A surface rich in arginine and lysine poses a double problem for a binder. Each of these side chains ends in a positive charge but reaches it through a run of methylene groups, so a partner can pair with the tip, lie against the stem, or attempt both. The target here, a Bacillota protein containing the C-terminal domain of sporulation initiation factor Spo0A, presents such a surface, with a tyrosine and a few small side chains among the basic ones.

The target sequence is: MDDITSILFRLGITPNLKGFDSIKQGISLIIADKSKYHQITKSLYPDIAKITGSTPGRVERSIRYAISVAIRADYEDEMQKIIGITPYKCRITNSEFMFTVAQVIEEGRRNVCKN

The starting design, a helical minibinder of 71 residues, is: MSKAEREVAQDAFDLIEANPNDPKARREKAYMLLFALDELEPEHEPILDRIDSMSEEEVIAAVAFVRRKLS

Backbone model:
């Protein structure tokens, strides 16, 4: 199991949720070219949609649904532990979620690197 | 349907009822309801593709339909 999938499972985002593939691809795209998406997060959805065979609107909504389910399943505590986000009003934006998870993964990869 | 998914659906119903004159909010929350219904009855996936083209009356009917299915 790759590290993106592993961290999503710990956050309560599993393959049966409609937004799983979109989140995984979005995180992968951010890791591959962070500068492209850092300032203009909405450019991410068309690229995800192209990869997953969907539309940008469906991508955005499916990601929001998956995160909402994870928060309601009491994975919010894991979000604090793993990614350091405390969603106030029980909400986190798609952007906050994906960029933070991507950063955690990148930092984890650098920490195991011999440098 | 999980407890978490049921709560997400209830949040969507509550927001629609709190904003009866906001058709954009209704349509956006109808997505949440249709994703929840799709876990229960996956034959409704084509409706997700059509939600943006539905009239306001059709969206209202879709919300009512999901409420009956999830009750």
């Amino acid at each position: 199991m790759d590290d993106i999938t592993s961290i999503l499972f710990r956050l309560g985002i599993t393959p049966n949720l409609k937004g799983f593939d979109s989140i995984k691809q979005g995180i992968s795209l951010i890791i591959a070219d962070k500068s492209k998406y850092h300032q203009i997060t909405k450019s991410l959805y068309p690229d995800i949609a192209k990869i997953t065979g969907s539309t940008p609107g469906r991508v955005e909504r499916s990601i929001r649904y998956a995160i909402s389910v994870a928060i309601r399943a009491d994975y919010e505590d894991e979000m604090q532990k793993i990614i350091g986000i405390t969603p106030y009003k029980c909400r986190i934006t798609n952007s906050e979620f994906m960029f933070t998870v991507a950063q955690v993964i990148e930092e984890g990869r650098r920490n195991v690197c011999k440098n | 349907m999980s407890k978490a998914e049921r709560e997400v659906a209830q949040d969507a119903f509550d927001l629609i009822e709190a904003n009866p004159n906001d058709p954009k909010a209704r349509r956006e929350k109808a997505y949440m309801l249709l994703f929840a219904l799709d876990e229960l009855e996956p034959e409704h996936e084509p409706i997700l593709d059509r939600i943006d083209s539905m009239s306001e009356e059709e969206v209202i009917a879709a919300v009512a339909f999901v409420r009956r299915k999830l009750s």

All structures and outcomes described here are computed predictions, and none has been measured. In the starting model, binder helix 1 lies against target Y65, S68, V69, R72 and A73, helix 2 meets target K18, R61, S62 and Y65, and helix 3 brings carboxylates to target R58 and R61. Each variant carries substitutions in the binder and is made from, and compared with, the best design so far, called the reference.

When E5->F is modeled, the complex is destabilized. Binder E5, in helix 1, hydrogen-bonds to target Y65 and rests against target V69. Phenylalanine cannot make that bond, which may be why the variant finds no reliable placement.

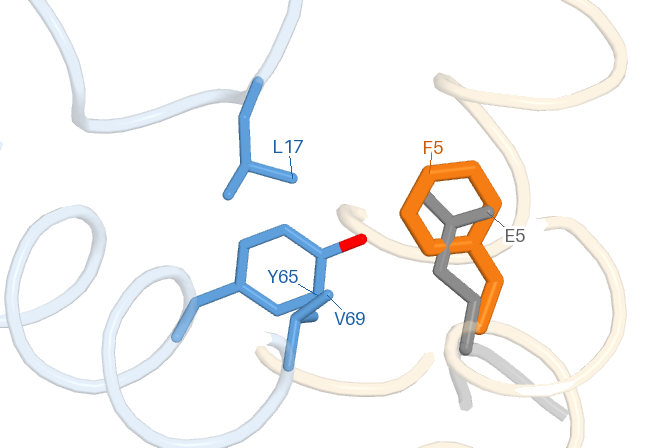
E5->F is shown near target L17, Y65 and V69, with the old side chain gray, the new one orange and target residues blue. Only one of the repeated predictions is pictured each time, with dashes for its possible hydrogen bonds; the text goes by what most predictions agree on, which may be fewer bonds.

Set against the reference, A4->E + A12->E is predicted to bind far more weakly. In helix 1, A4 sits against target R72 and A73, while A12 has no lasting contact. The variant's binding geometry is uncertain. A glutamate may be too large for position 4, but the two effects cannot be separated.

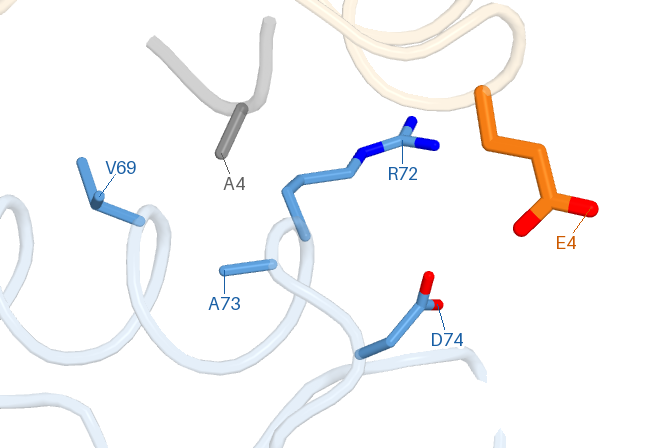
A4->E is overlaid on the earlier pose beside target V69, R72, A73 and D74.

Introduced into this binder, A36->L is a predicted setback for binding. A36, in helix 2, only grazes target Y65, and with leucine the model cannot place the binder with confidence. A light contact need not mean there is room to fill.

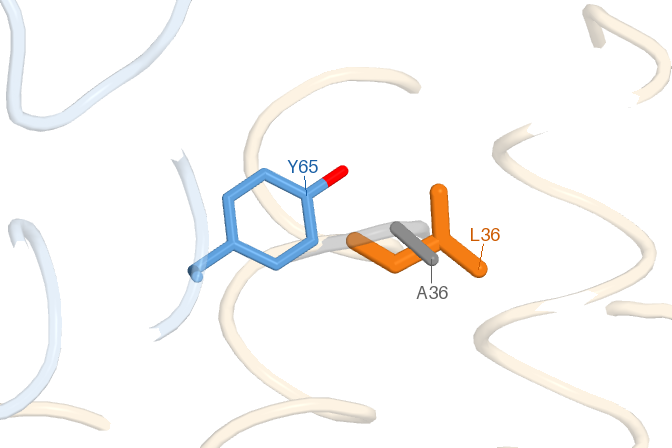
A36->L is shown beside target Y65.

The V8->S variant is expected to be a weaker binder than the reference. V8, in helix 1, nestles among target Y65, S68, V69 and R72. Serine yields no well-defined complex, plausibly because a small hydroxyl-bearing side chain replaces little of valine's nonpolar surface.

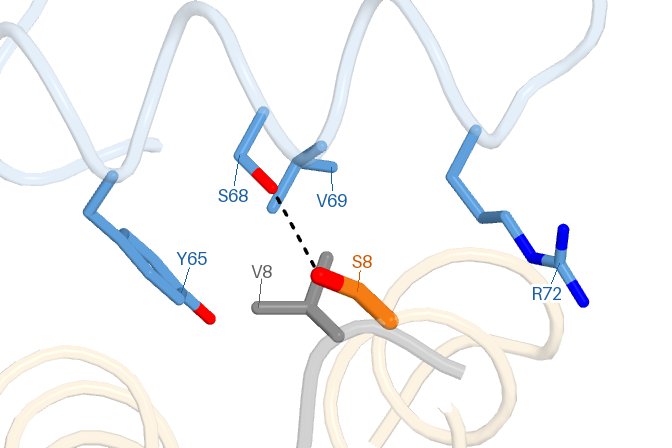
V8->S is shown among target Y65, S68, V69 and R72.

When V8->F + F35->Y is modeled, the complex is greatly destabilized. Both positions are well surrounded: V8 as just described, and F35, in helix 2, by target K18, R61, S62 and Y65. Added bulk at either could cause crowding, though no dependable structure emerges to show it.

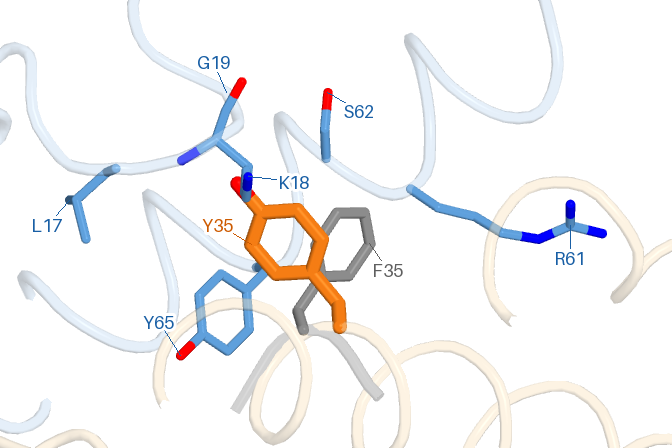
F35->Y is overlaid on the earlier pose near target K18, R61, S62 and Y65.

Compared with the reference, A36->Y + E45->Y is computed to bind more weakly. A large ring replaces the methyl beside target Y65, and helix 3 loses the carboxylate that E45 pairs with target R58. Either could matter, and the new contacts remain unresolved.

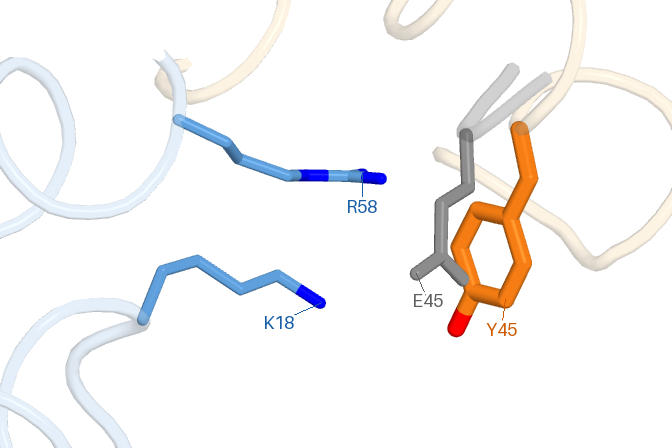
E45->Y is overlaid on the earlier pose near target K18 and R58.

In this binder, F35->Q is a predicted improvement. Where phenylalanine touches target K18, R61, S62 and Y65, glutamine keeps only Y65. Binder E5 and A36 now press against that tyrosine too, and binder M32 reaches target S68. In exchange, target R61 loses its hydrogen bond with binder Y31 and its salt bridge with binder D52, and binder D38 no longer packs against target K18. A slimmer, flexible side chain may let its neighbors settle around the tyrosine. This variant becomes the reference.

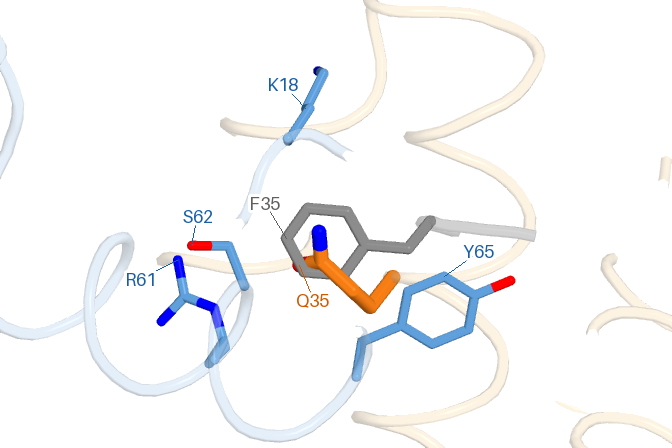
F35->Q is shown with target K18, R61, S62 and Y65.

The D38->V variant is predicted to be a far stronger binder than the reference. D38, in helix 2, forms a salt bridge with K18 in a target loop, whereas valine lies against that lysine, joined by binder P42. Binder Q35 gains contact with target R61, while binder V8 loses target Y65 and binder E45 loses a salt bridge to target K18. Covering the lysine's hydrocarbon stem is apparently worth more here than pairing with its charge, which water also solvates well. V38 is carried forward with Q35.

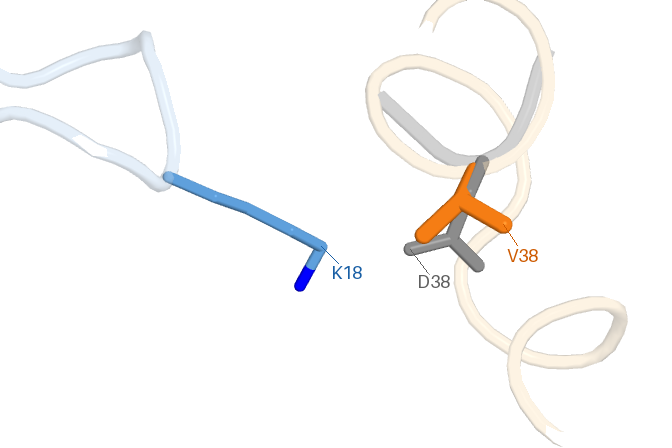
D38->V is shown beside target K18.

Modeling A4->V leaves the complex greatly destabilized. The alanine's fit against target R72 and A73 gives way to no trustworthy arrangement. Since valine adds bulk without charge, position 4 appears to be limited by space, as the earlier glutamate variant also suggests.

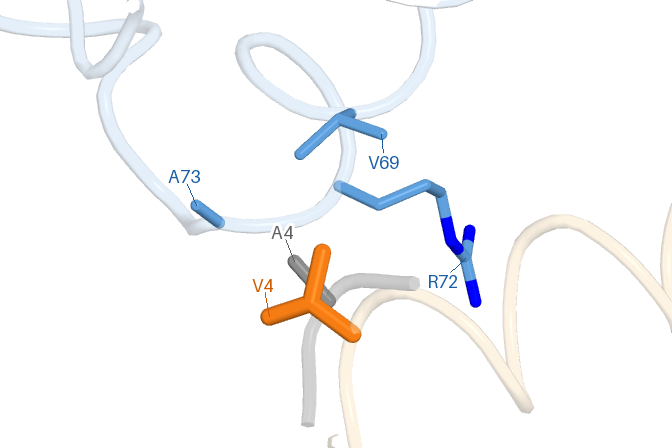
A4->V is shown near target V69, R72 and A73.

Relative to the reference, Q35->L + E45->R is expected to bind far more weakly. Binder Q35 now lies against target R61, S62 and Y65, and binder E45 against target R58. The variant does not dock convincingly. Losing the amide and bringing a positive charge up to an arginine are both possible causes.

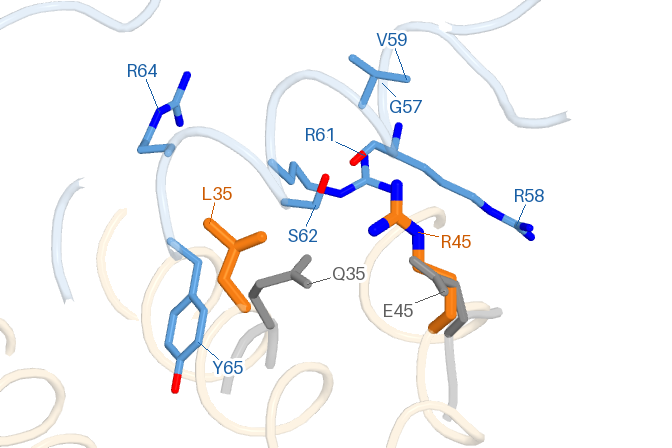
Q35->L + E45->R is overlaid on the earlier pose near target R58, R61, S62 and Y65.

Introduced together, E5->L + E39->L is a large setback for predicted binding. E39, in helix 2, hydrogen-bonds to the backbone of target K18 and touches both that lysine and target Y65, the hydrogen-bond partner of binder E5. Leucine side chains can make neither bond, a likely reason the model settles on no clear complex.

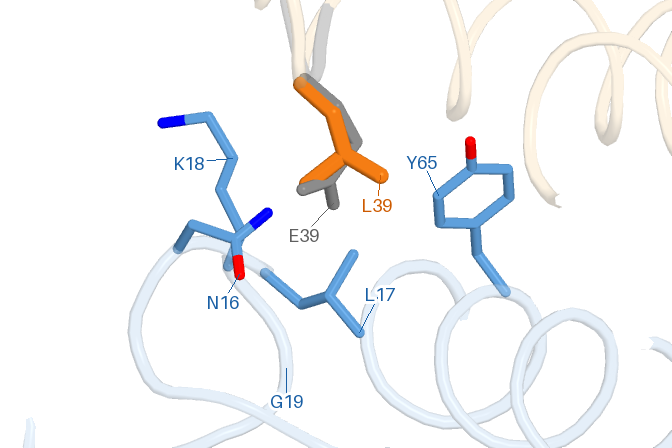
E39->L is overlaid on the earlier pose near target N16, L17, K18, G19 and Y65.

The M32->W variant is computed to be a far weaker binder than the reference. From helix 2, tryptophan meets target R64, Y65 and S68, just as methionine does. Elsewhere, binder Q35 leaves target S62 and binder P42 leaves target K18, although binder E45 gains a salt bridge to target R61. The rigid indole may displace its neighbors, but its own contacts do not explain the loss.

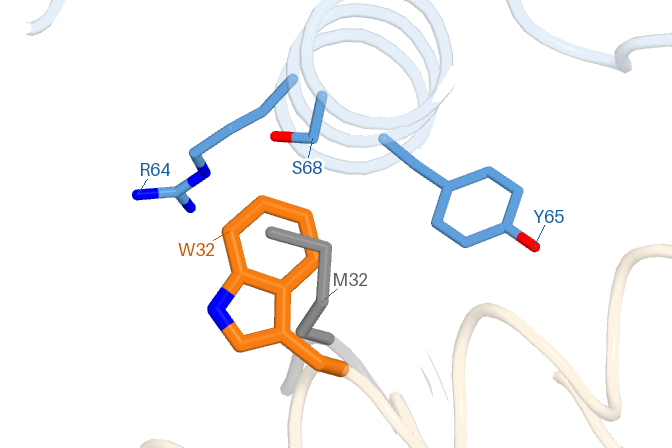
M32->W is shown with target R64, Y65 and S68.

When E5->Q + V38->L is modeled, the complex is strongly destabilized. Binder Q5 keeps target V69 but loses both the hydrogen bond and the packing with target Y65. Binder L38 merely brushes target K18, and binder P42 parts from it. Binder Q35 also loses target R61, while binder V8 regains target Y65. Both conservative substitutions loosen their own contacts, so neither can be singled out.

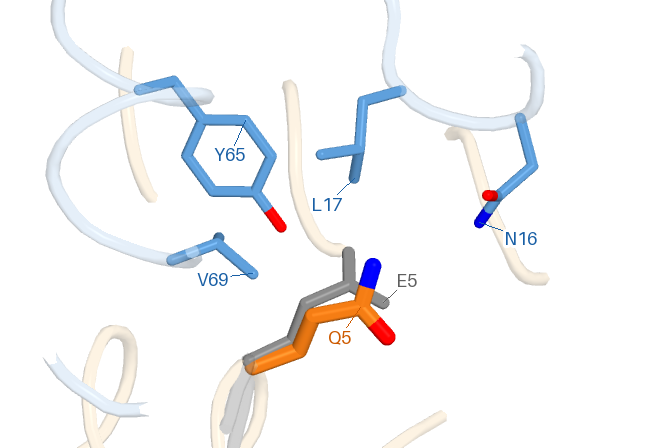
E5->Q is shown near target N16, L17, Y65 and V69.

Against the reference, L48->E is predicted to bind far more weakly. L48, in helix 3, leans on target R61. A glutamate might seem a natural partner for arginine, yet it leaves the binder's position in doubt, suggesting that this contact depends on nonpolar surface.

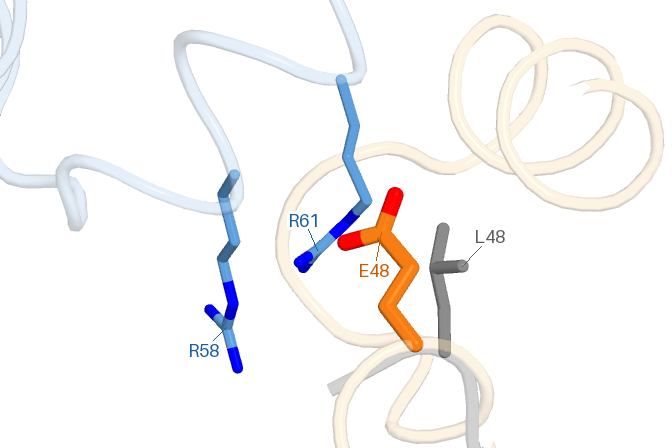
L48->E is overlaid on the earlier pose near target R58 and R61.

In this binder, E7->R + E45->Q is a setback for modeled binding. In helix 1, R7 trades the glutamate's salt bridge with target R72 for a hydrogen bond to that residue's backbone and a salt bridge with target D74. Binder Q45 stays against target R58, and binder V8 picks up target Y65. These contacts do not account for the decline, though both substitutions make the binder more positive opposite a basic surface.

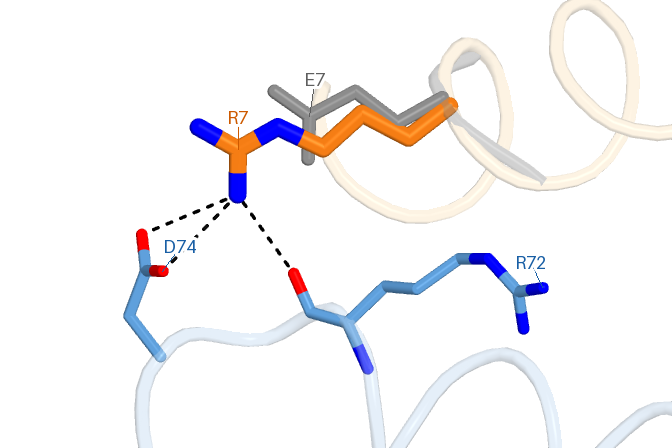
E7->R is shown with target R72 and D74.

The A36->I + E39->N variant is expected to be a far weaker binder than the reference. Isoleucine maintains contact with target Y65. The shorter asparagine hydrogen-bonds to that tyrosine but gives up the backbone of target K18. In helix 1, E5 loses its packing with target Y65 and V69, and E7 its salt bridge with target R72. New salt bridges from binder E28 and D52 to target R64 and R61, respectively, and contact between binder Q35 and target K18 evidently do not compensate.

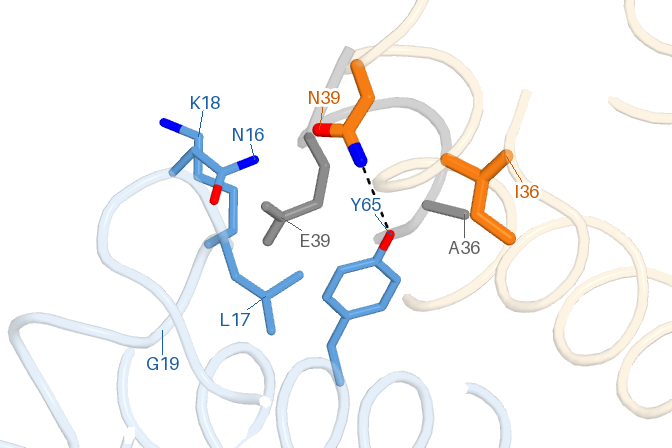
A36->I + E39->N is shown near target N16, L17, K18, G19 and Y65.

When A36->I is modeled alone, the complex is greatly destabilized. Alanine's contact with target Y65 is replaced by no credible binding mode, even with binder E39 intact. Together with the leucine and tyrosine variants, this implies little spare room at position 36.

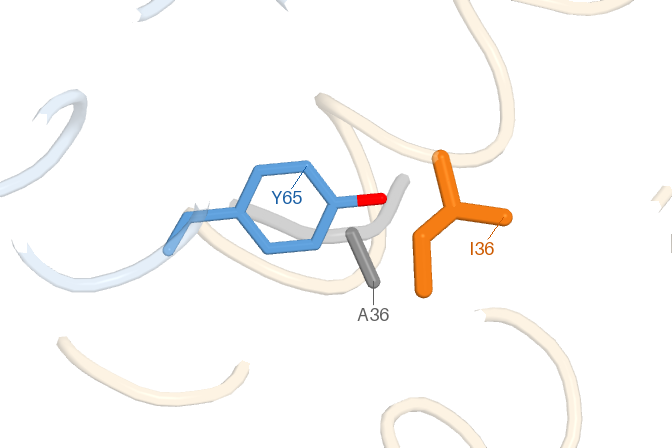
A36->I is shown beside target Y65.

Set against the reference, V8->H is computed to bind far more weakly. Valine here touches target S68, V69 and R72, while histidine's contacts cannot be assigned. Taken with the serine and phenylalanine variants, the result points to a compact, nonpolar side chain at this position.

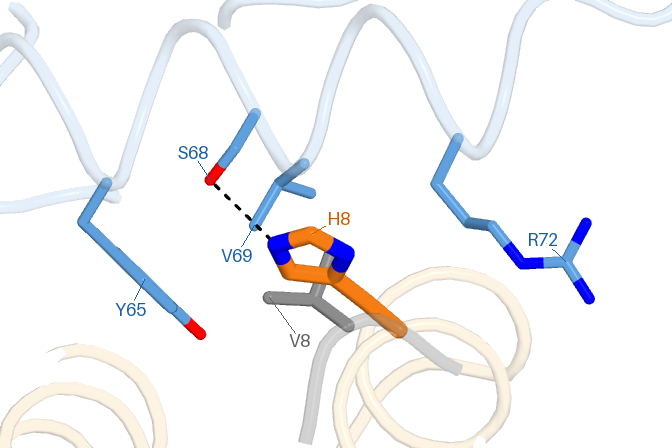
V8->H is shown among target Y65, S68, V69 and R72.

Introduced into this binder, K3->M + Y31->E is a predicted improvement. K3, in helix 1, scarcely reaches target Y75, and methionine makes no persistent contact. In helix 2, E31 keeps the tyrosine's packing against target R61 and adds a salt bridge to target R64, despite the like charge of target E60 nearby. That ion pair is a plausible contributor, but neither substitution is tested alone. Both are carried forward.

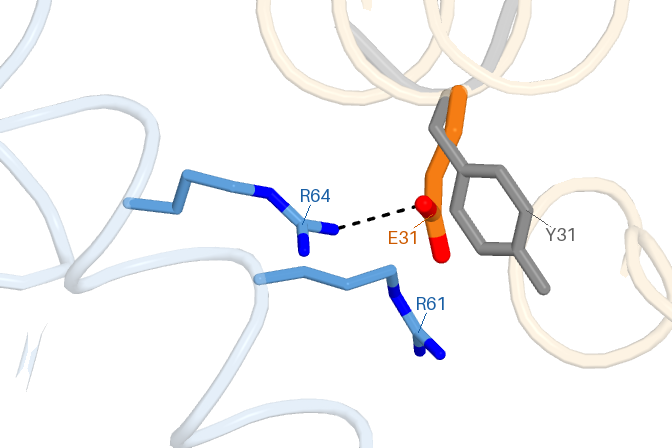
Y31->E is shown with target R61 and R64.

The best design overall combines K3->M + Y31->E + F35->Q + D38->V. It is predicted to bind far better than the starting design, through a confidently modeled interface.

Its sequence is: MSMAEREVAQDAFDLIEANPNDPKARREKAEMLLQALVELEPEHEPILDRIDSMSEEEVIAAVAFVRRKLS

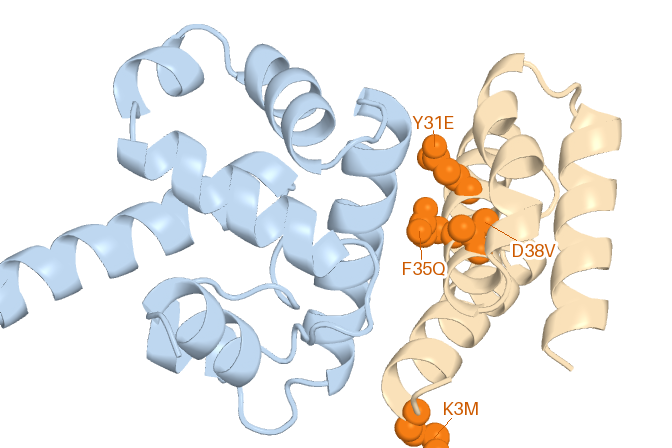
The final complex is shown with the target pale blue, the binder pale orange and the side chains that differ from the start as orange spheres.

The predictions favor a binder that fits closely around target Y65 and along the stems of the basic side chains. On helix 1, this means alanine at position 4 and valine at 8, with E5 hydrogen-bonded to the tyrosine. On helix 2, it means flexible methionine at 32, glutamine in preference to phenylalanine at 35, and alanine at 36. Target K18 is best met by binder V38 and P42, with binder E39 reaching its backbone, and target R61 by a nonpolar leucine at binder position 48.

Around this core, the favored design is acidic: binder E7 and D11 pair with target R72, binder E28 with target R91, binder E31 with target R64, and binder D49 with target R58 and R61, although no variant isolates the worth of these pairs. The predictions argue against extra bulk at binder positions 4, 8, 32 and 36, polar side chains at 8, and carboxylates at 38 and 48. They also disfavor giving up the hydrogen bond at 5 and, on the weaker evidence of paired substitutions, replacing the glutamates at 7, 39 and 45.